# Fitting a minibinder to NADH-quinone oxidoreductase subunit C

How can a small protein cover oily side chains while also satisfying the charges and backbone groups among them? This site on NADH-quinone oxidoreductase subunit C, from Aquificota, poses that problem: tryptophan, methionine and leucine lie near acidic residues and polar loops.

Target sequence: MVAMADWLDEVKSRLGEAVLDEVEFRGENTLVLDRGSLPHSLEVLKEEFGFNSLVDLCGLDTGEDQDPRFYVVYHLRNLDTKAQLRVKVGLNEGEKVPSACEVWAGANWMEREAYDMFGIEFEGHPDLTRLYLADDFPGHPLRKDYPTEGYDFEE

Starting 68-residue minibinder: GFFFFFFPFLSSRERLSFLAEKYRERGNPELAEKIKNIIEKYEDDDDVDNEEFFSEIDEAFEEWPKSR

Here is the predicted structure of the unmutated complex.
């Protein structure tokens, strides 16, 4: 008679010090993971715990005065068990997140999206260029400090 | 613009649909149509293997880059 969260306890145990925080909200489990050990942590999640599906990857700006200011958020699913796991990795301006391109399909374009919208850089991405905006578009429009009117060069 | 207001509320597939529309408007109808066709190919599969779907999307971006 084991609760549905046995795999989550096993994940936390296996990742150890890489787990910085855990949050449950409305049935969604979130782990905040250490950025420095992220490549190992993601490989473990995929290969040992069966999280073989990247449902979504997106950037987040928590505000100019926050530390960490930015997060990359990964929505993972185990297609065999239907388990779902949300992973967050924090960073500040000037720091980089290891790319997940070698782990899941879809990471390529979604990391480009996060870069385009927030300016989050992904170390090891094969072609980290803007996806929505022109290459010379000024700034990253989903940052909380982005001007409401944009810059004079828009359009 | 208008896109940035709605961006936080969109799923990855909804964002791809919008992106395809932007490429058509900006003179890359081939990439736009490719993305649209891939989305339609997988649209009725609640348990779709995202690996297959996103592999095709990643290939489309590699074959048809933004500035072609």
């Amino acid at each position: 008679m084991v609760a549905m969260a046995d795999w989550l306890d096993e994940v936390k145990s296996r990742l150890g010090e890489a787990v910085l925080d855990e949050v449950e909200f409305r049935g969604e489990n979130t782990l905040v993971l250490d950025r420095g050990s992220l490549p190992h942590s993601l490989e473990v999640l995929k290969e040992e715990f069966g999280f073989n599906s990247l449902v979504d990857l997106c950037g987040l700006d928590t505000g100019e005065d926050q530390d960490p200011r930015f997060y990359v958020v990964y929505h993972l699913r185990n297609l065999d068990t239907k388990a779902q796991l949300r992973v967050k990795v924090g960073l500040n301006e000037g720091e980089k997140v290891p790319s997940a391109c070698e782990v899941w399909a879809g990471a390529n374009w979604m990391e480009r999206e996060a870069y385009d919208m927030f300016g989050i850089e992904f170390e090891g991405h094969p072609d980290l260029t803007r996806l929505y905006l022109a290459d010379d578009f000024p700034g990253h429009p989903l940052r909380k400090d982005y001007p409401t009117e944009g810059y004079d060069f828009e359009e | 613009g208008f896109f940035f207001f709605f961006f936080p509320f969109l799923s990855s597939r909804e964002r791809l649909s919008f992106l395809a529309e932007k490429y058509r408007e900006r003179g890359n109808p081939e990439l736009a149509e490719k993305i649209k066709n891939i989305i339609e190919k997988y649209e009725d599969d609640d348990d779709v293997d995202n690996e297959e779907f996103f592999s095709e999307i990643d290939e489309a971006f590699e074959e048809w880059p933004k500035s072609r």

All structures and binding effects here come from computation, not experiment. Each mutant is made from the best binder so far, the incumbent, and compared with it.

## 1. Position 23

What does changing tyrosine 23 to lysine do?

Prediction: Binding is essentially unchanged, and the mutation is not kept. Both side chains hydrogen-bond to the backbone of the target's Leu131, so the ring seems dispensable, although lysine brings positive charge near the target's Arg112.

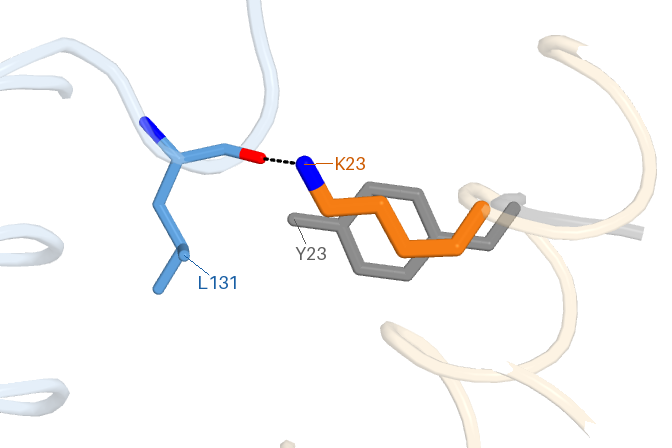
Tyrosine 23 to lysine beside target Leu131, with the old side chain gray, the new one orange and target residues blue. In every panel, a dashed line is a polar contact in that particular model; only those that persist from model to model count as bonds in the text.

## 2. Position 3

What follows from changing phenylalanine 3 to leucine?

Prediction: Affinity falls, so Phe3 stays. From its loop, the ring rests against the target's Tyr132, whereas leucine finds no lasting contact, perhaps for lack of reach. Binder Asp47 also loses its salt bridge to target Arg77.

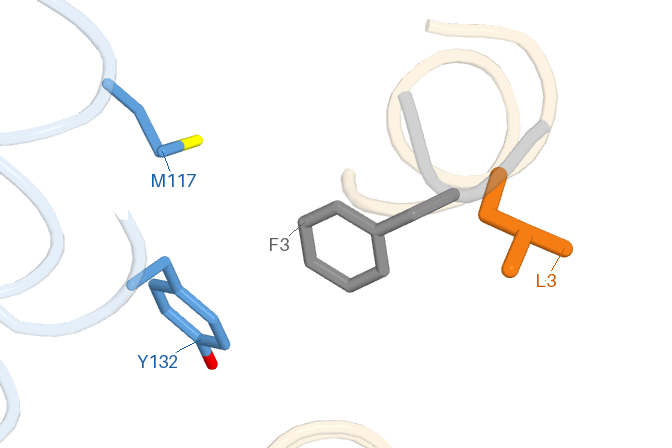
Phenylalanine 3 to leucine, with target Met117 and Tyr132.

## 3. Position 7

How does phenylalanine 7 to leucine fare?

Prediction: Binding is stronger, and this mutant becomes the incumbent. In the binder's first helix, Phe7 touches the target's Glu113, Met117, Tyr132 and Leu142; leucine retains only Met117 and Tyr132. The smaller side chain may let its neighbors settle: binder Pro8 now meets Leu142, and Phe4 replaces Phe3 against Tyr132.

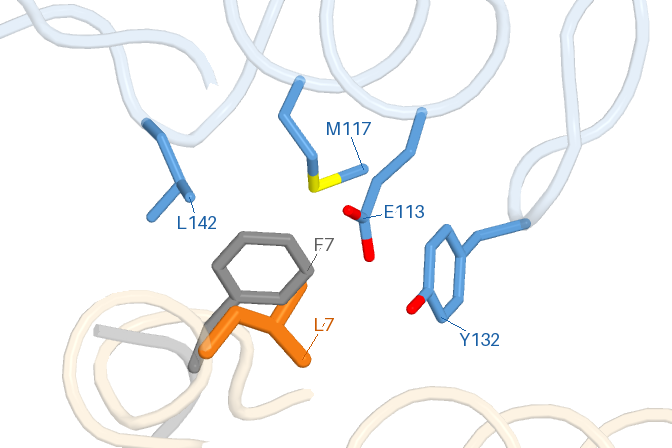
Phenylalanine 7 to leucine, with target Glu113, Met117, Tyr132 and Leu142.

## 4. Position 54

What happens on changing phenylalanine 54 to tryptophan?

Prediction: Affinity drops sharply, and Phe54 remains. Its ring, on the binder's fourth helix, nestles against the target's Ala105, Gly106, Trp109 and Met110. The mutant cannot be placed reliably, which suggests that the larger indole outgrows this space.

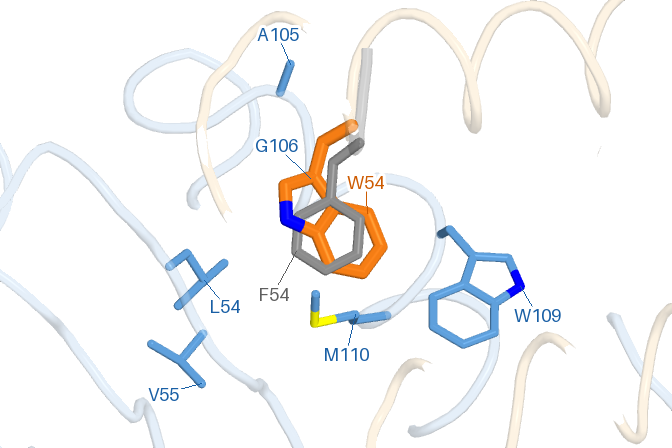
Phenylalanine 54 to tryptophan, with target Ala105, Gly106, Trp109 and Met110.

## 5. Position 4

What is the effect of phenylalanine 4 to tyrosine?

Prediction: Affinity holds about level, and the incumbent stands. Tyrosine preserves the first helix's packing against the target's Met117, Tyr132 and Leu133 but gives up Pro141 and Leu142. The retained aromatic contacts are apparently sufficient.

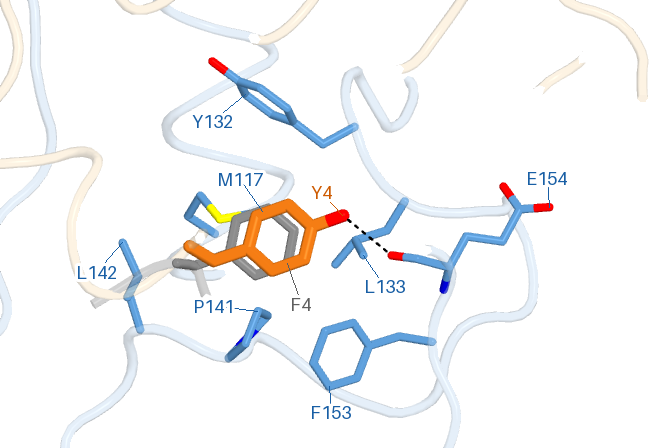
Phenylalanine 4 to tyrosine, with target Met117, Tyr132, Leu133, Pro141 and Leu142.

## 6. Position 15

How does binding respond to arginine 15 to tyrosine?

Prediction: Binding is far weaker, so Arg15 stays. From the binder's second helix, it forms salt bridges with the target's Asp56 and Glu113 and hydrogen-bonds to the Leu57 backbone. The mutant has no dependable bound arrangement, probably because neutral tyrosine cannot compensate those acids.

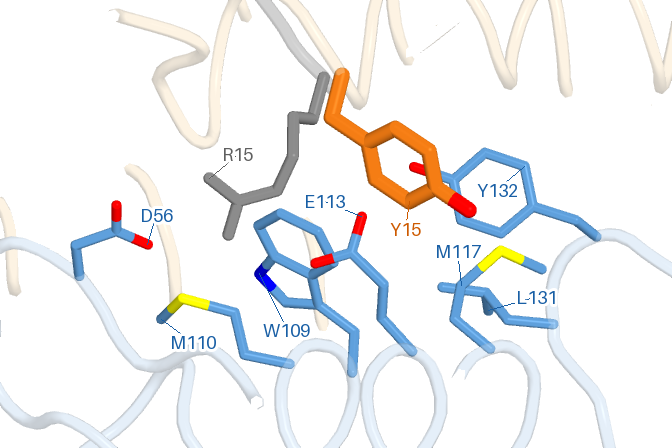
Arginine 15 to tyrosine, overlaid on the incumbent's pose, with target Asp56, Trp109 and Glu113.

## 7. Position 51

What comes of changing glutamate 51 to aspartate?

Prediction: Affinity decreases, and the mutation is dropped. Glu51, on the fourth helix, lies against the target's Trp104 and Ala105 and hydrogen-bonds to the Ala105 backbone. Aspartate only grazes target Asn52 and Ala105. It has the same charge but one carbon fewer, so reach seems to matter.

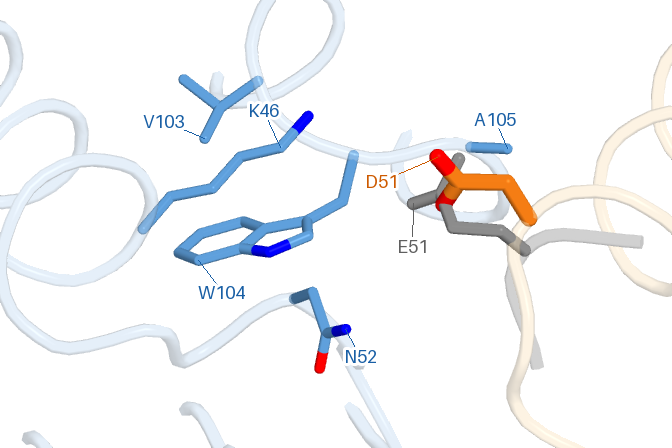
Glutamate 51 to aspartate, with target Asn52, Trp104 and Ala105.

## 8. Position 61

What does phenylalanine 61 to methionine do?

Prediction: The mutation improves binding and joins Leu7 in the new incumbent. Phe61 touches the target's Trp109 and Leu131, methionine only Trp109. Binder Arg15 gains contact with Trp109 while Ile57 loses it, and Tyr23 loses its hydrogen bond to Leu131. A flexible chain may fit the indole better, though these contacts do not clearly explain the gain.

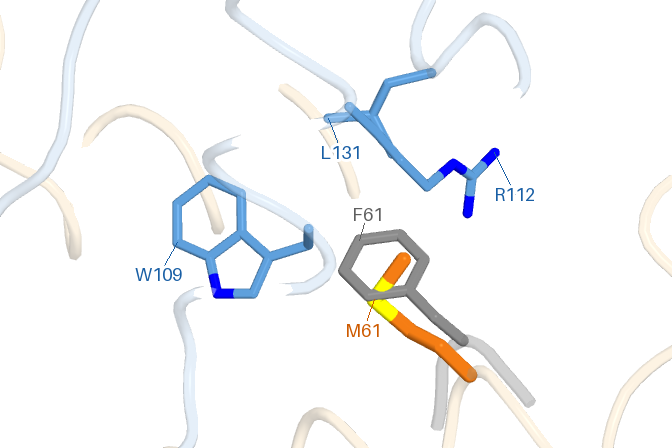
Phenylalanine 61 to methionine, with target Trp109, Arg112 and Leu131.

## 9. Positions 4 and 15

What if phenylalanine 4 to leucine accompanies arginine 15 to glutamate?

Prediction: Affinity falls steeply, and neither mutation is kept. No trustworthy complex emerges. Glutamate would put negative charge where arginine pairs with the target's Asp56 and Glu113, while leucine removes the ring against target Met117, Tyr132 and Leu133. Repulsion is plausible, but the effects cannot be separated.

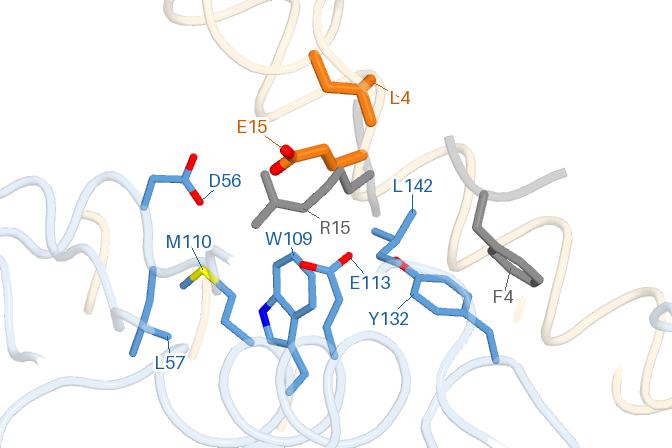
Arginine 15 to glutamate and phenylalanine 4 to leucine, overlaid on the incumbent's pose, with target Asp56, Glu113, Tyr132 and Leu142.

## 10. Positions 19 and 26

How do leucine 19 to phenylalanine and arginine 26 to lysine fare together?

Prediction: Binding is much weaker, leaving the incumbent in place. On the second helix, Leu19 sits against the target's Leu131 and Tyr132, and Arg26 hydrogen-bonds to the Tyr132 backbone. The mutant's placement is uncertain. Crowding by the ring, lysine's shorter reach, or both could be responsible.

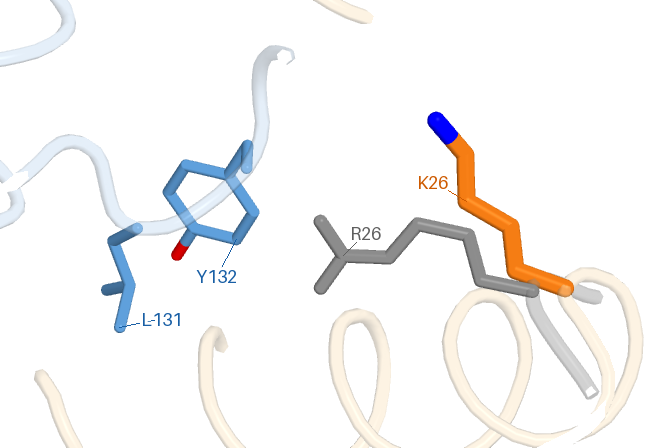
Arginine 26 to lysine, overlaid on the incumbent's pose, with target Leu131 and Tyr132.

## 11. Position 58

What follows from aspartate 58 to leucine?

Prediction: This impairs binding, so Asp58 stays. From the fourth helix, aspartate hydrogen-bonds to the backbone of the target's Gly106. Leucine's side chain cannot, and leans on target Asn108 instead, while binder Phe54 loses contact with target Ala105. The new packing seems a poor trade.

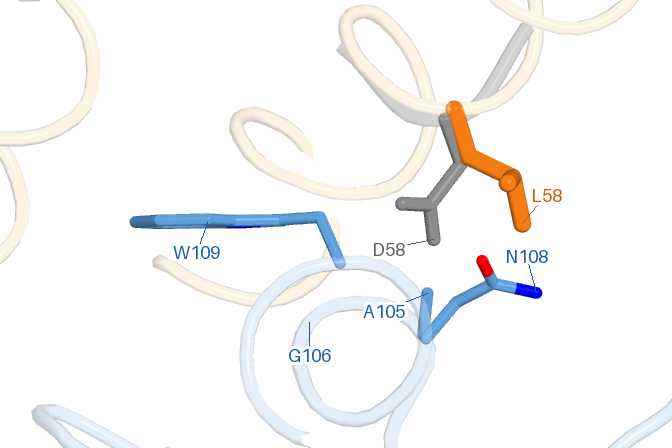
Aspartate 58 to leucine, with target Ala105, Gly106 and Asn108.

## 12. Position 58

And what of aspartate 58 to methionine?

Prediction: Affinity decreases here too, and the mutant is set aside. Methionine reaches the target's Asn108 and Trp109, but the Gly106 hydrogen bond and binder Phe54's contact with Ala105 again disappear. Both results suggest that a short polar group suits this loop better than extra oily surface.

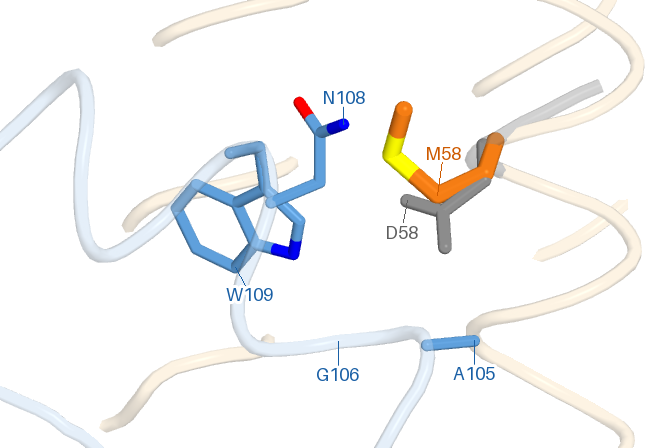
Aspartate 58 to methionine, with target Gly106, Asn108 and Trp109.

## 13. Positions 4 and 15

What happens with phenylalanine 4 to glutamine plus arginine 15 to lysine?

Prediction: Binding weakens greatly, and both mutations are discarded. Lysine keeps the salt bridge to the target's Glu113 but loses Asp56 and the Leu57 backbone. Glutamine touches only target Leu142, and binder Phe3 takes over the packing on Met117, Tyr132 and Leu133. Arginine's branched tip may be hard to replace, but either mutation could cause the loss.

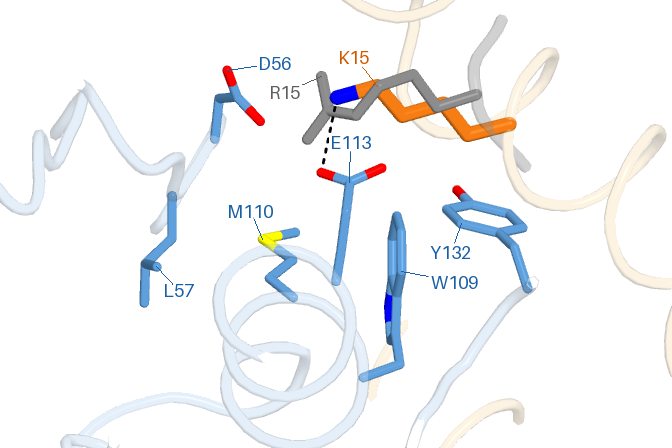
Arginine 15 to lysine, with target Asp56, Leu57, Trp109 and Glu113.

## 14. Positions 18 and 26

What do phenylalanine 18 to isoleucine and arginine 26 to leucine do together?

Prediction: Affinity falls, and the incumbent remains. Both second-helix residues engage the target's Tyr132, Phe18 by packing and Arg26 through a backbone hydrogen bond. Isoleucine merely brushes Tyr132, and leucine makes no persistent contact. Either loss may contribute.

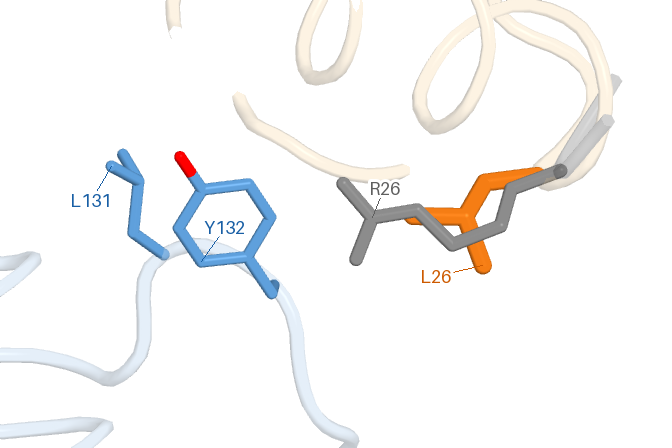
Arginine 26 to leucine, with target Leu131 and Tyr132.

## 15. Position 19

How does leucine 19 to asparagine fare?

Prediction: Binding is far weaker, so Leu19 is retained. The mutant yields no reliable binding geometry. Asparagine is close to leucine in size, but its amide is probably costly to bury against the target's Leu131 and Tyr132, where leucine offers nonpolar packing.

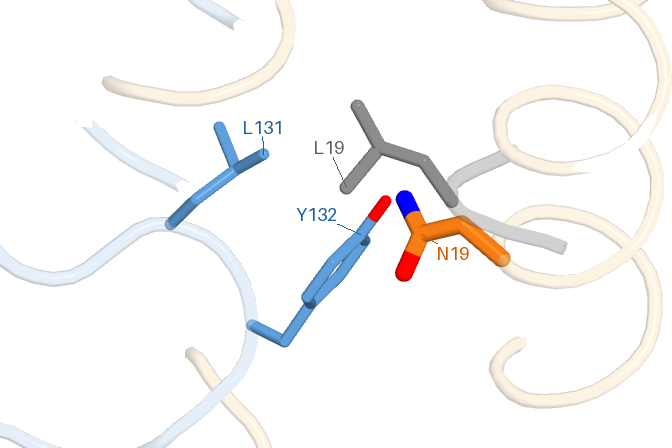
Leucine 19 to asparagine, with target Leu131 and Tyr132.

## 16. Position 51

What is the effect of glutamate 51 to glutamine?

Prediction: Affinity scarcely moves, and Glu51 stays. Glutamine keeps the packing on the target's Trp104 and Ala105 and the Ala105 backbone hydrogen bond, and also touches Ser53. Elsewhere, binder Ser12, Arg15 and Arg26 lose hydrogen bonds to the target backbone. Read alongside aspartate, this suggests that length matters more than charge.

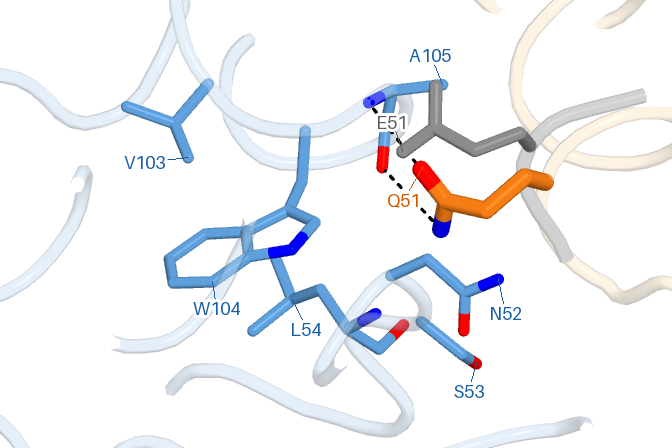
Glutamate 51 to glutamine, with target Ser53, Trp104 and Ala105.

## 17. Position 23

What comes of tyrosine 23 to tryptophan?

Prediction: Affinity decreases, and the mutation is not adopted. In this incumbent, Tyr23 only skims the target's Leu131, and tryptophan does likewise. The contacts do not explain the decline.

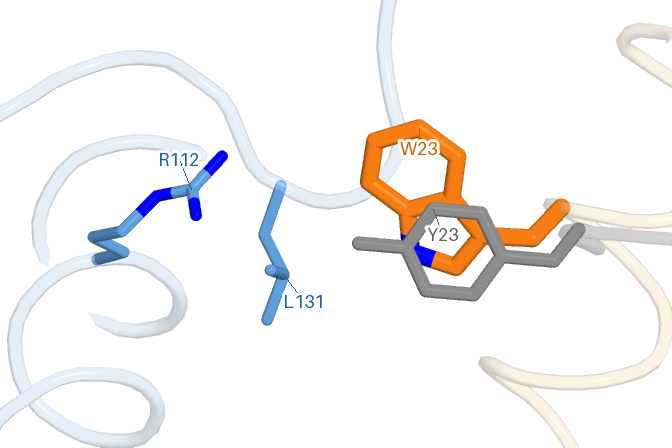
Tyrosine 23 to tryptophan, with target Arg112 and Leu131.

## 18. Positions 4 and 65

What if phenylalanine 4 to tyrosine is paired with proline 65 to arginine?

Prediction: Affinity rises, and both mutations enter the incumbent. Tyr4 again packs against the target's Met117, Tyr132 and Leu133 while releasing Pro141 and Leu142. On the fourth helix, Pro65 has no stable contact, whereas arginine lies against target Asp127 and forms a salt bridge with it. Tyr4 alone made little difference in an earlier incumbent, so Arg65 is the likelier cause, although it is never tested alone.

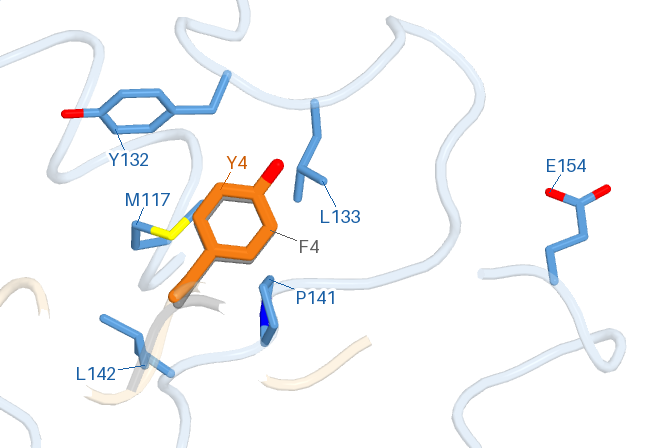
Phenylalanine 4 to tyrosine, with target Met117, Tyr132, Leu133, Pro141 and Leu142.

## What this target wants

The best design carries Tyr4, Leu7, Met61 and Arg65. Its predicted binding is far stronger than the starting binder's, and its interface is modelled with confidence.

Final sequence: GFFYFFLPFLSSRERLSFLAEKYRERGNPELAEKIKNIIEKYEDDDDVDNEEFFSEIDEAMEEWRKSR

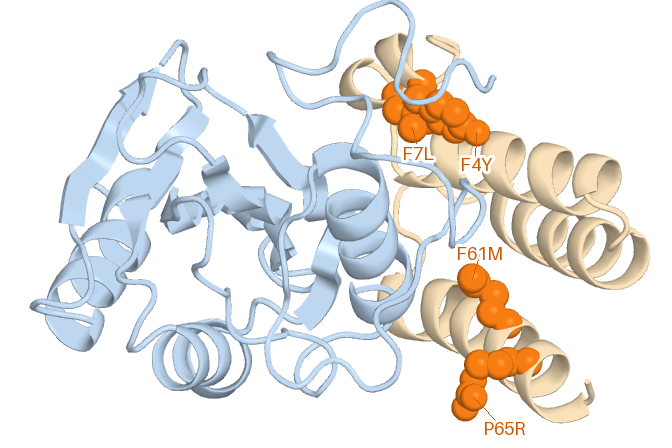
The final complex, with the target pale blue, the binder pale orange and the side chains that differ from the start as orange spheres.

The predictions favor closely fitted nonpolar side chains on the binder: Phe54 and Met61 against the target's Trp109, Leu19 against its Leu131 and Tyr132, and Leu7 with phenylalanine or tyrosine at position 4 against its Met117 and Tyr132. More bulk is not reliably helpful, since leucine at 7 and methionine at 61 both outperform phenylalanine.

Among polar binder residues, they favor Arg15 facing target Asp56 and Glu113, Asp58 at the target's Gly106 backbone, and glutamate or glutamine at 51 to reach its Ala105 backbone. Arg65 opposite target Asp127 probably helps. Binder Phe18 and Arg26 are worth keeping beside target Tyr132, although the evidence comes only from double mutants.

The changes predicted to weaken binding, and so to avoid, include replacing the binder's Arg15, putting a polar amide at 19, shortening 51, making 58 oily, and using leucine at 3 or tryptophan at 23 or 54.